The target is Modifier of suppressor tRNAs, from Gualtarvirus.

Target sequence: MLKENEKYIINGEEYTFTVDVDTSGMFSNPVALFSNGDKIIKVVYSRLSREYYFSEPIDFNIEYSSYGWRHAN

Starting nanobody, numbered sequentially along the chain: QVQLVESGGGSVQAGGSLRLSCAASGQTSSIIVLGWFRQAPGKEREGVAALIRSSGRTYYADSVKGRFTVSLDNAKNTVYLQMNSLKPEDTALYYCAAIVLLGYGSSPGDGWDYWGQGTQVTVSA

Predicted starting complex, target first:
Amino acid sequence: MLKENEKYIINGEEYTFTVDVDTSGMFSNPVALFSNGDKIIKVVYSRLSREYYFSEPIDFNIEYSSYGWRHAN
Amino acid sequence: QVQLVESGGGSVQAGGSLRLSCAASGQTSSIIVLGWFRQAPGKEREGVAALIRSSGRTYYADSVKGRFTVSLDNAKNTVYLQMNSLKPEDTALYYCAAIVLLGYGSSPGDGWDYWGQGTQVTVSA
Repeated sequence: MLKENEKYIINGEEYTFTVDVDTSGMFSNPVALFSNGDKIIKVVYSRLSREYYFSEPIDFNIEYSSYGWRHAN
Repeated sequence: QVQLVESGGGSVQAGGSLRLSCAASGQTSSIIVLGWFRQAPGKEREGVAALIRSSGRTYYADSVKGRFTVSLDNAKNTVYLQMNSLKPEDTALYYCAAIVLLGYGSSPGDGWDYWGQGTQVTVSA
């Protein structure tokens, strides 16, 4: 599982991971944020469509589960 | 920044119809989902309908399926909620909301970044 305020390498750069929203319900959308001081990468999981939206392409495999955000194999 | 402005609310009798509009302005190119919520007095706010901008796919709460239709006019950056066969239990303040990929920070409305002021719908028996 990804841990809030820990660092991860994405697209060759180090980012700090935070969880912006993690609520339940059909119209609730979990949000993950990665920040390096210069920019933020935002990942939205839509519970409605079961699709992921990325503010930019990343080489980091990520998915949302009932236990939170994880690095997917 | 994105601004959302609802209009089209009003009073109708049961069985009637209304169409709500939500005009989006500002950095609208960052919007990925548009949705409608409602809140009746003494109740929690609930999701009503949503539209995925890229695909045009729509989703509805069970309580409104078959009666309500959400649609988008991309040229006007305006999302609509057509409400047919209205019931007294549809009486609520209706809000437009948007999910965006641009910007920083928390989304206190269940992952929805921007919200309109709401438009009142009142359905009398």

Nothing here is measured in a lab: every structure and every effect on binding is a computed prediction.

Once I32T is introduced in CDR1, the nanobody becomes a weaker predicted binder. Threonine still rests against the target's Y53, but it is smaller and more polar than isoleucine, and probably a poorer partner for the ring. CDR3 also loses contacts with the target's V44, F54 and T23. The starting design remains the incumbent.

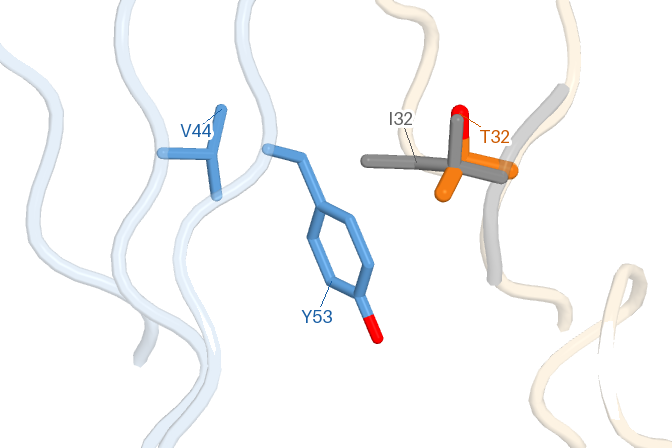
I32T beside target V44 and Y53, with the old side chain gray, the new one orange and target residues blue. Here and below, any dashes link polar atoms that lie close in one sampled model; the text counts only contacts that most of the models share.

Predicted binding under Y59S and Y104I together is severely impaired. In the incumbent, Y59 of CDR2 lies against the target's loop residues L48 and S49, and Y104 of CDR3 against its I40. The candidate gives up both aromatic rings and has no reliable docking position. Either loss could be responsible.

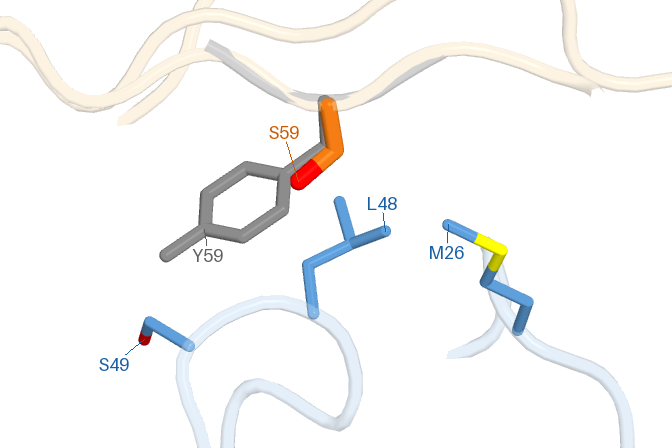
Y59S near target M26, L48 and S49, with the candidate laid onto the earlier pose.

With I52V in place, binding is expected to be weaker than the incumbent's. This CDR2 isoleucine sits against the target's S49, whereas valine leaves S49 and only grazes target Y53. The extra carbon seems to provide the reach this position needs.

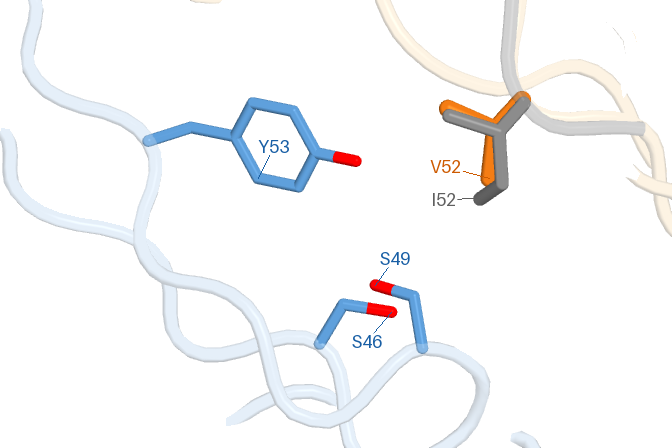
I52V with target S46, S49 and Y53.

Against the incumbent, L101A likely loses on binding. The CDR3 leucine spreads across the target's Y53, F54 and S55, a largely aromatic patch that suits a sizeable hydrophobic side chain. Alanine's methyl group probably covers too little of it, and the placement of the nanobody becomes uncertain.

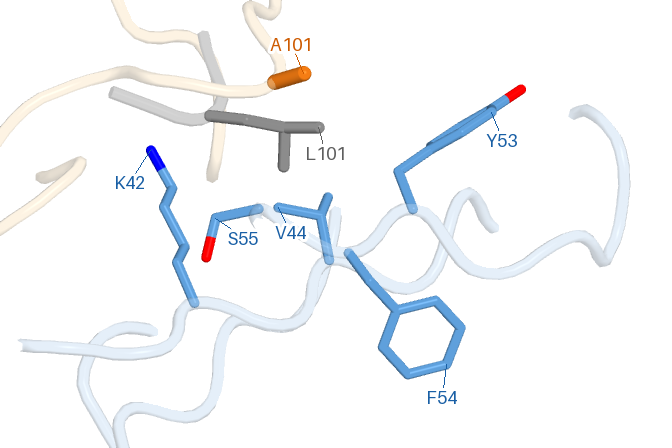
L101A with target K42, V44, Y53, F54 and S55.

Once G103Y and S106N are introduced in CDR3, the nanobody becomes a tighter predicted binder. G103 has no consistent contact, while tyrosine settles onto L33 and I40, hydrophobic residues on the target's strands. S106 only brushes target D20, and asparagine finds no lasting partner. The new hydrophobic contact is a plausible explanation, though neither replacement is tested alone. Both pass into the new incumbent.

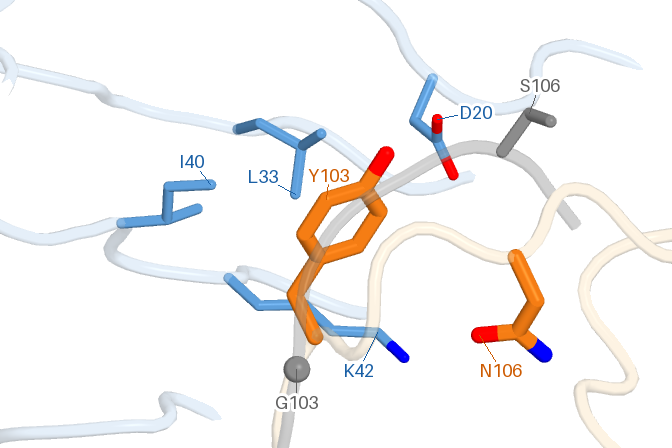
G103Y and S106N with target D20, L33, I40 and K42.

Modelled binding under G111S is impaired. This CDR3 glycine lightly touches the target's V21, N29 and V31. Serine presses against N29 and hydrogen-bonds to its backbone, but the nanobody's neighboring D110 loses both its contact with target S28 and its backbone-to-backbone bond with N29. The new bond appears to come at the price of a better arrangement.

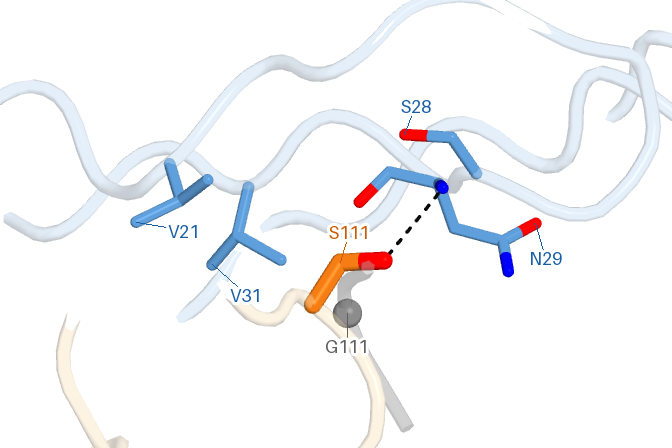
G111S with target V21, S28, N29 and V31.

With A50M and G111F in place, predicted binding is far weaker than the incumbent's. A50 in CDR2 already meets the target's F27 with just a methyl group, and G111 skims the target with no side chain at all. No dependable complex emerges with the larger residues, perhaps because one or both positions lack room.

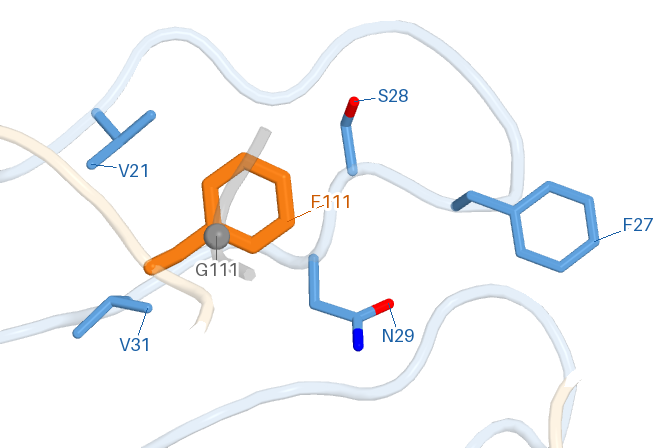
G111F with target V21, F27, S28, N29 and V31.

Against the incumbent, I99V likely wins on binding. The CDR3 isoleucine leans on the target's N29, while valine makes only glancing contact with N29 and V44. Lighter contact does not itself explain a gain, but a shorter side chain that is still hydrophobic may let the loop seat more comfortably. V99 joins the incumbent.

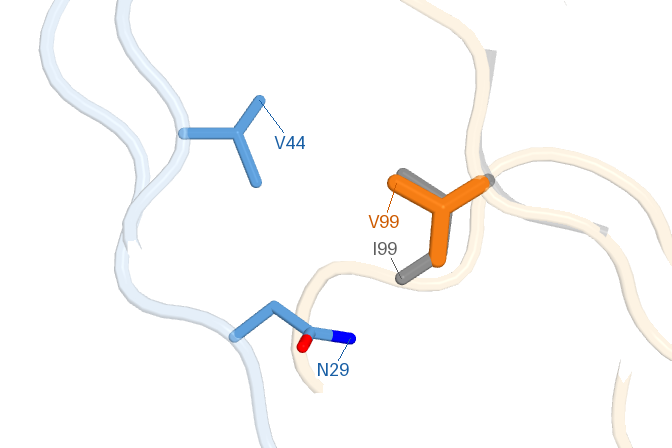
I99V with target N29 and V44.

Once V99E and D110I are introduced in CDR3, the nanobody becomes a much weaker predicted binder. Glutamate hydrogen-bonds to the target's N29 and S46, while position 110 trades its backbone bond with N29 for faint contact with target K42 and V44.

The whole nanobody shifts, gaining contacts with the target's M26 and L48. In exchange, its V100 loses a backbone bond to K42, its L101 leaves F54 and its Y59 leaves S49. The new contacts apparently fail to compensate, though the two replacements cannot be judged separately.

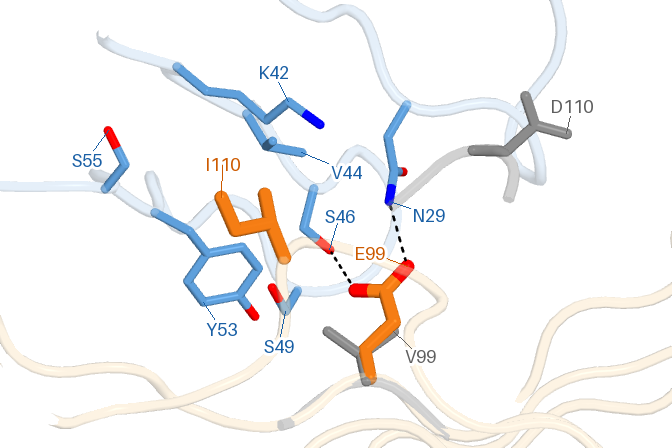
V99E and D110I with target N29, K42, V44, S46, S49, Y53 and S55, with the old binder laid onto the new pose.

Computed binding under D113S is sharply impaired. The CDR3 aspartate forms a salt bridge with K42 on a target strand. Serine is shorter and uncharged, and the candidate has no trustworthy bound position, which suggests that this charge pair helps anchor the loop.

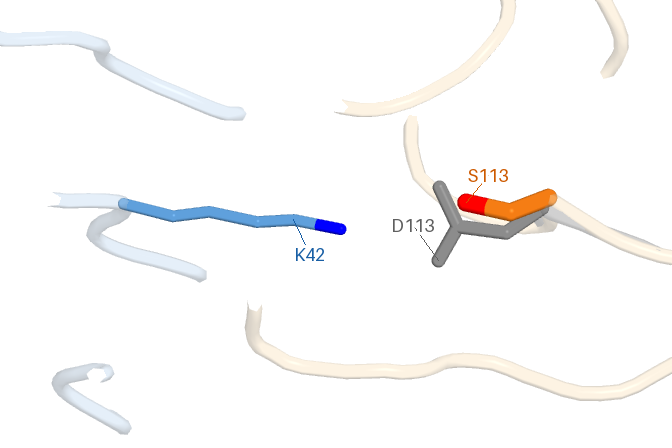
D113S near target K42, with the candidate laid onto the earlier pose.

With V33I in place, binding is predicted to be stronger than the incumbent's. Valine at this CDR1 position makes no regular contact with the target, while isoleucine just reaches its N29 and S46. The added carbon may fill a small gap, although such light contact is an incomplete explanation. I33 is carried forward.

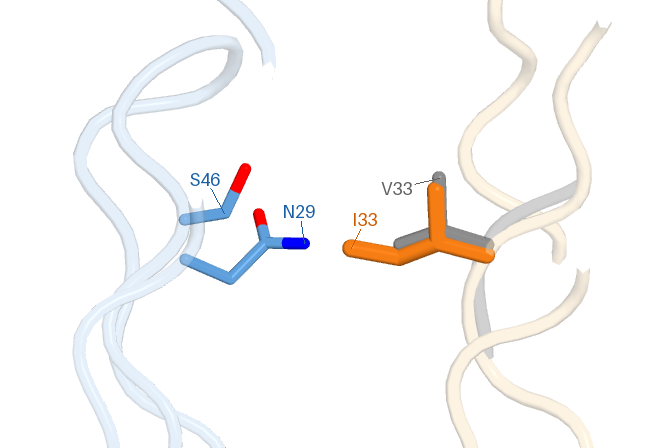
V33I with target N29 and S46.

Against the incumbent, the CDR2 pair A50W and S54F likely loses on binding by a wide margin. The nanobody's A50 fits against target F27, and its S54 grazes target Y53. Adding rings beside aromatic residues can create good contacts, but only if there is space, and this candidate cannot be placed with confidence. Crowding at position 50 would also fit the A50M candidate, though both include a second replacement.

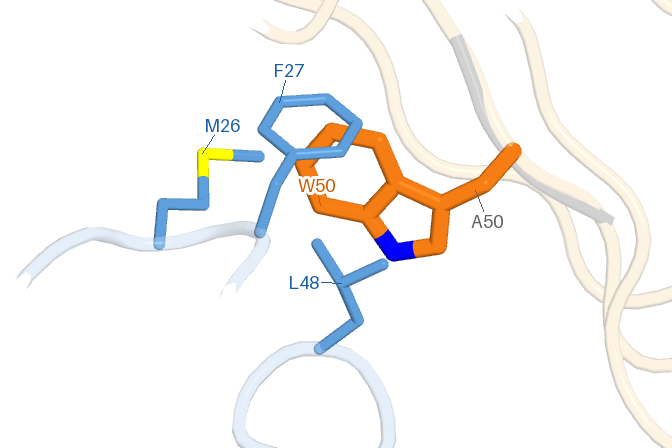
A50W near target M26, F27 and L48, with the candidate laid onto the earlier pose.

Once V99N is introduced, the nanobody becomes a far weaker predicted binder. In the current incumbent, V99 nestles against the target's V44, whereas asparagine only brushes V44 and N29. Asparagine is similar in size but polar, so smallness alone seems insufficient: the position appears to need hydrophobic character too.

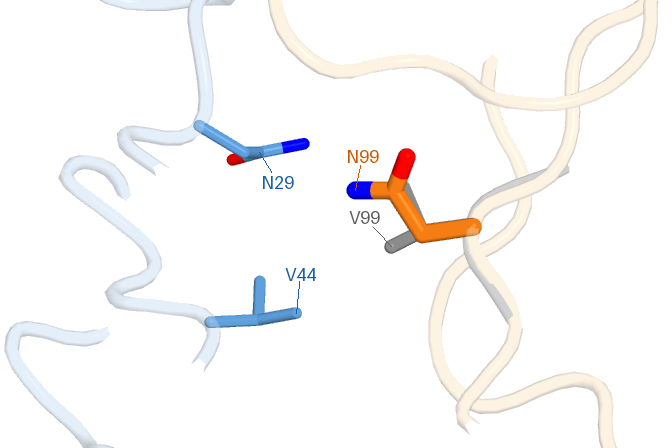
V99N with target N29 and V44.

Predicted binding under L101D is badly impaired. Leucine covers the target's Y53 and F54, and with aspartate the modelled complex becomes unreliable. Moving a charge out of water and onto an aromatic patch is generally costly. Together with L101A, this points to a need for both bulk and hydrophobicity.

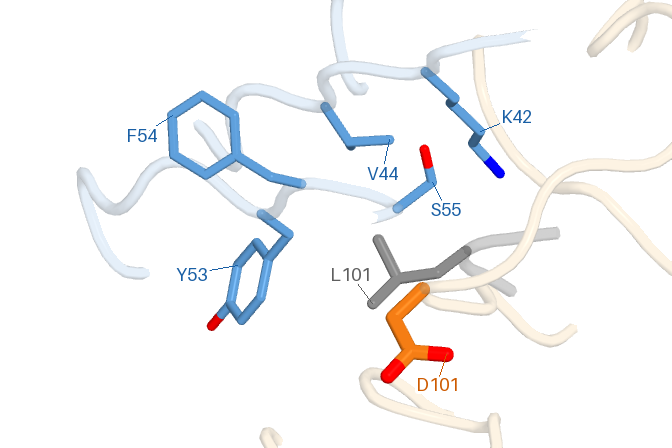
L101D with target K42, V44, Y53, F54 and S55.

With Y59F in place, expected binding is much weaker than the incumbent's. Phenylalanine keeps the ring that lies against the target's L48 and S49 and drops only the hydroxyl, yet no convincing docking position remains. Y59 shows no hydrogen bond to the target, so its contacts do not explain this sensitivity.

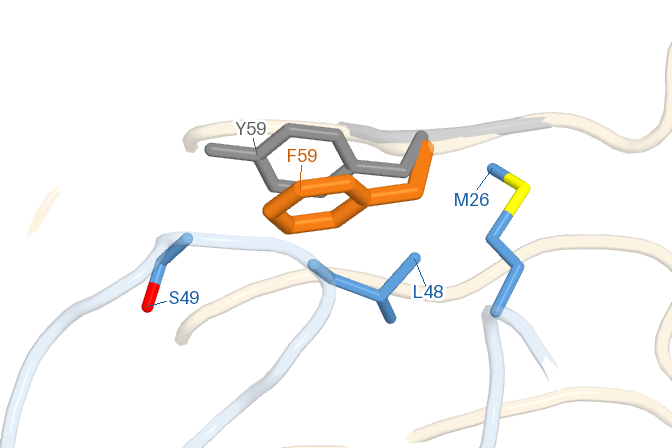
Y59F near target M26, L48 and S49, with the candidate laid onto the earlier pose.

Against the incumbent, V100T likely ties on binding. This CDR3 position hydrogen-bonds to the target's K42 through its own backbone, which probably explains why the similarly shaped threonine serves equally well. Elsewhere, the nanobody's I32 gains contact with target V44, and its L102 and D110 gain backbone bonds to K42 and N29 respectively, without a net predicted benefit. The incumbent keeps V100.

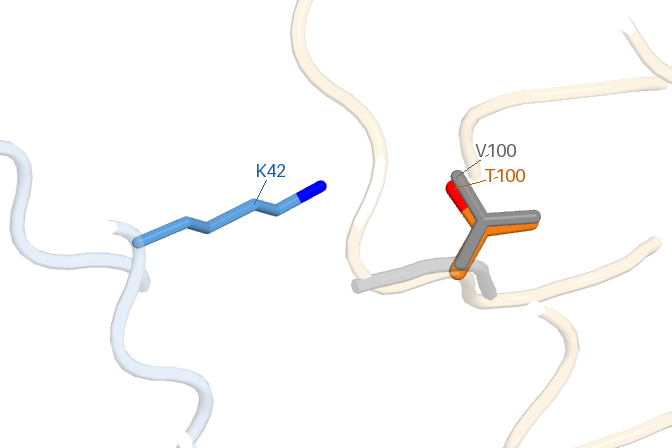
V100T with target K42.

Once V99W and Y103I are introduced, the nanobody becomes a much weaker predicted binder, with no well-defined place on the target. Tryptophan may be too large for the spot where valine meets target V44, and isoleucine may not match tyrosine's broad coverage of target L33 and I40. Either or both could account for the result.

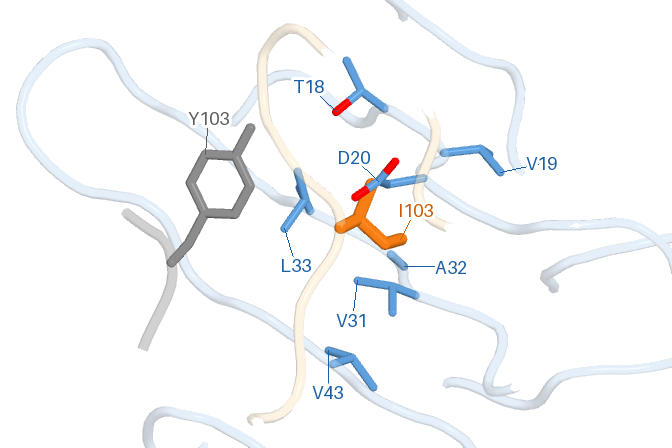
Y103I near target T18, V19, D20, V31, A32, L33 and V43, with the candidate laid onto the earlier pose.

The best design overall carries V33I, I99V, G103Y and S106N. It is predicted to bind far better than the starting nanobody, and its interface is modelled with confidence.

Final sequence: QVQLVESGGGSVQAGGSLRLSCAASGQTSSIIILGWFRQAPGKEREGVAALIRSSGRTYYADSVKGRFTVSLDNAKNTVYLQMNSLKPEDTALYYCAAVVLLYYGNSPGDGWDYWGQGTQVTVSA

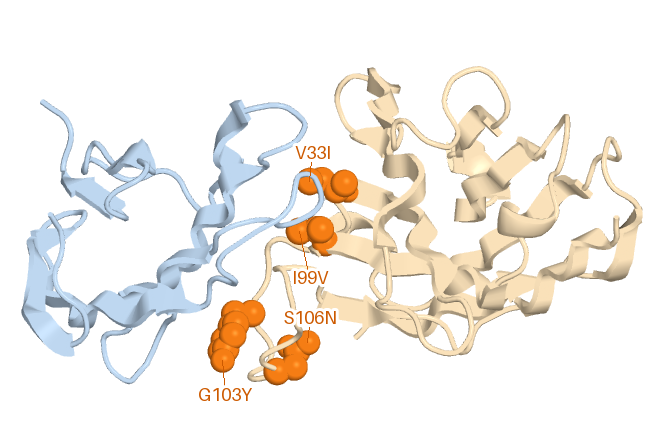
The final complex, with the target pale blue, the nanobody pale orange and the side chains that differ from the start as orange spheres.

Against this target, the predictions favor a CDR3 that fits hydrophobic side chains onto the target's strands: a compact V99 on V44, a bulkier L101 on Y53 and F54, and Y103 on L33 and I40, though that tyrosine is only tested alongside other changes. They also favor keeping the polar anchors, namely the salt bridge from the nanobody's D113 to target K42 and the backbone bonds from its positions 100 and 110 to K42 and N29. Position 100 accepts valine or threonine.

Outside CDR3, the favored nanobody residues are isoleucine at 32, 33 and 52, and tyrosine, hydroxyl included, at 59. The target's F27 is met by the nanobody's A50 and framework F37, with W112 hydrogen-bonding to its backbone.

The predictions discourage polar or charged side chains at nanobody positions 99 and 101, shortening those at 32, 52 and 101, and replacing G111. More tentatively, they discourage bulk at 50 and 99, and they give little reason to add a hydrogen bond if it displaces existing contacts.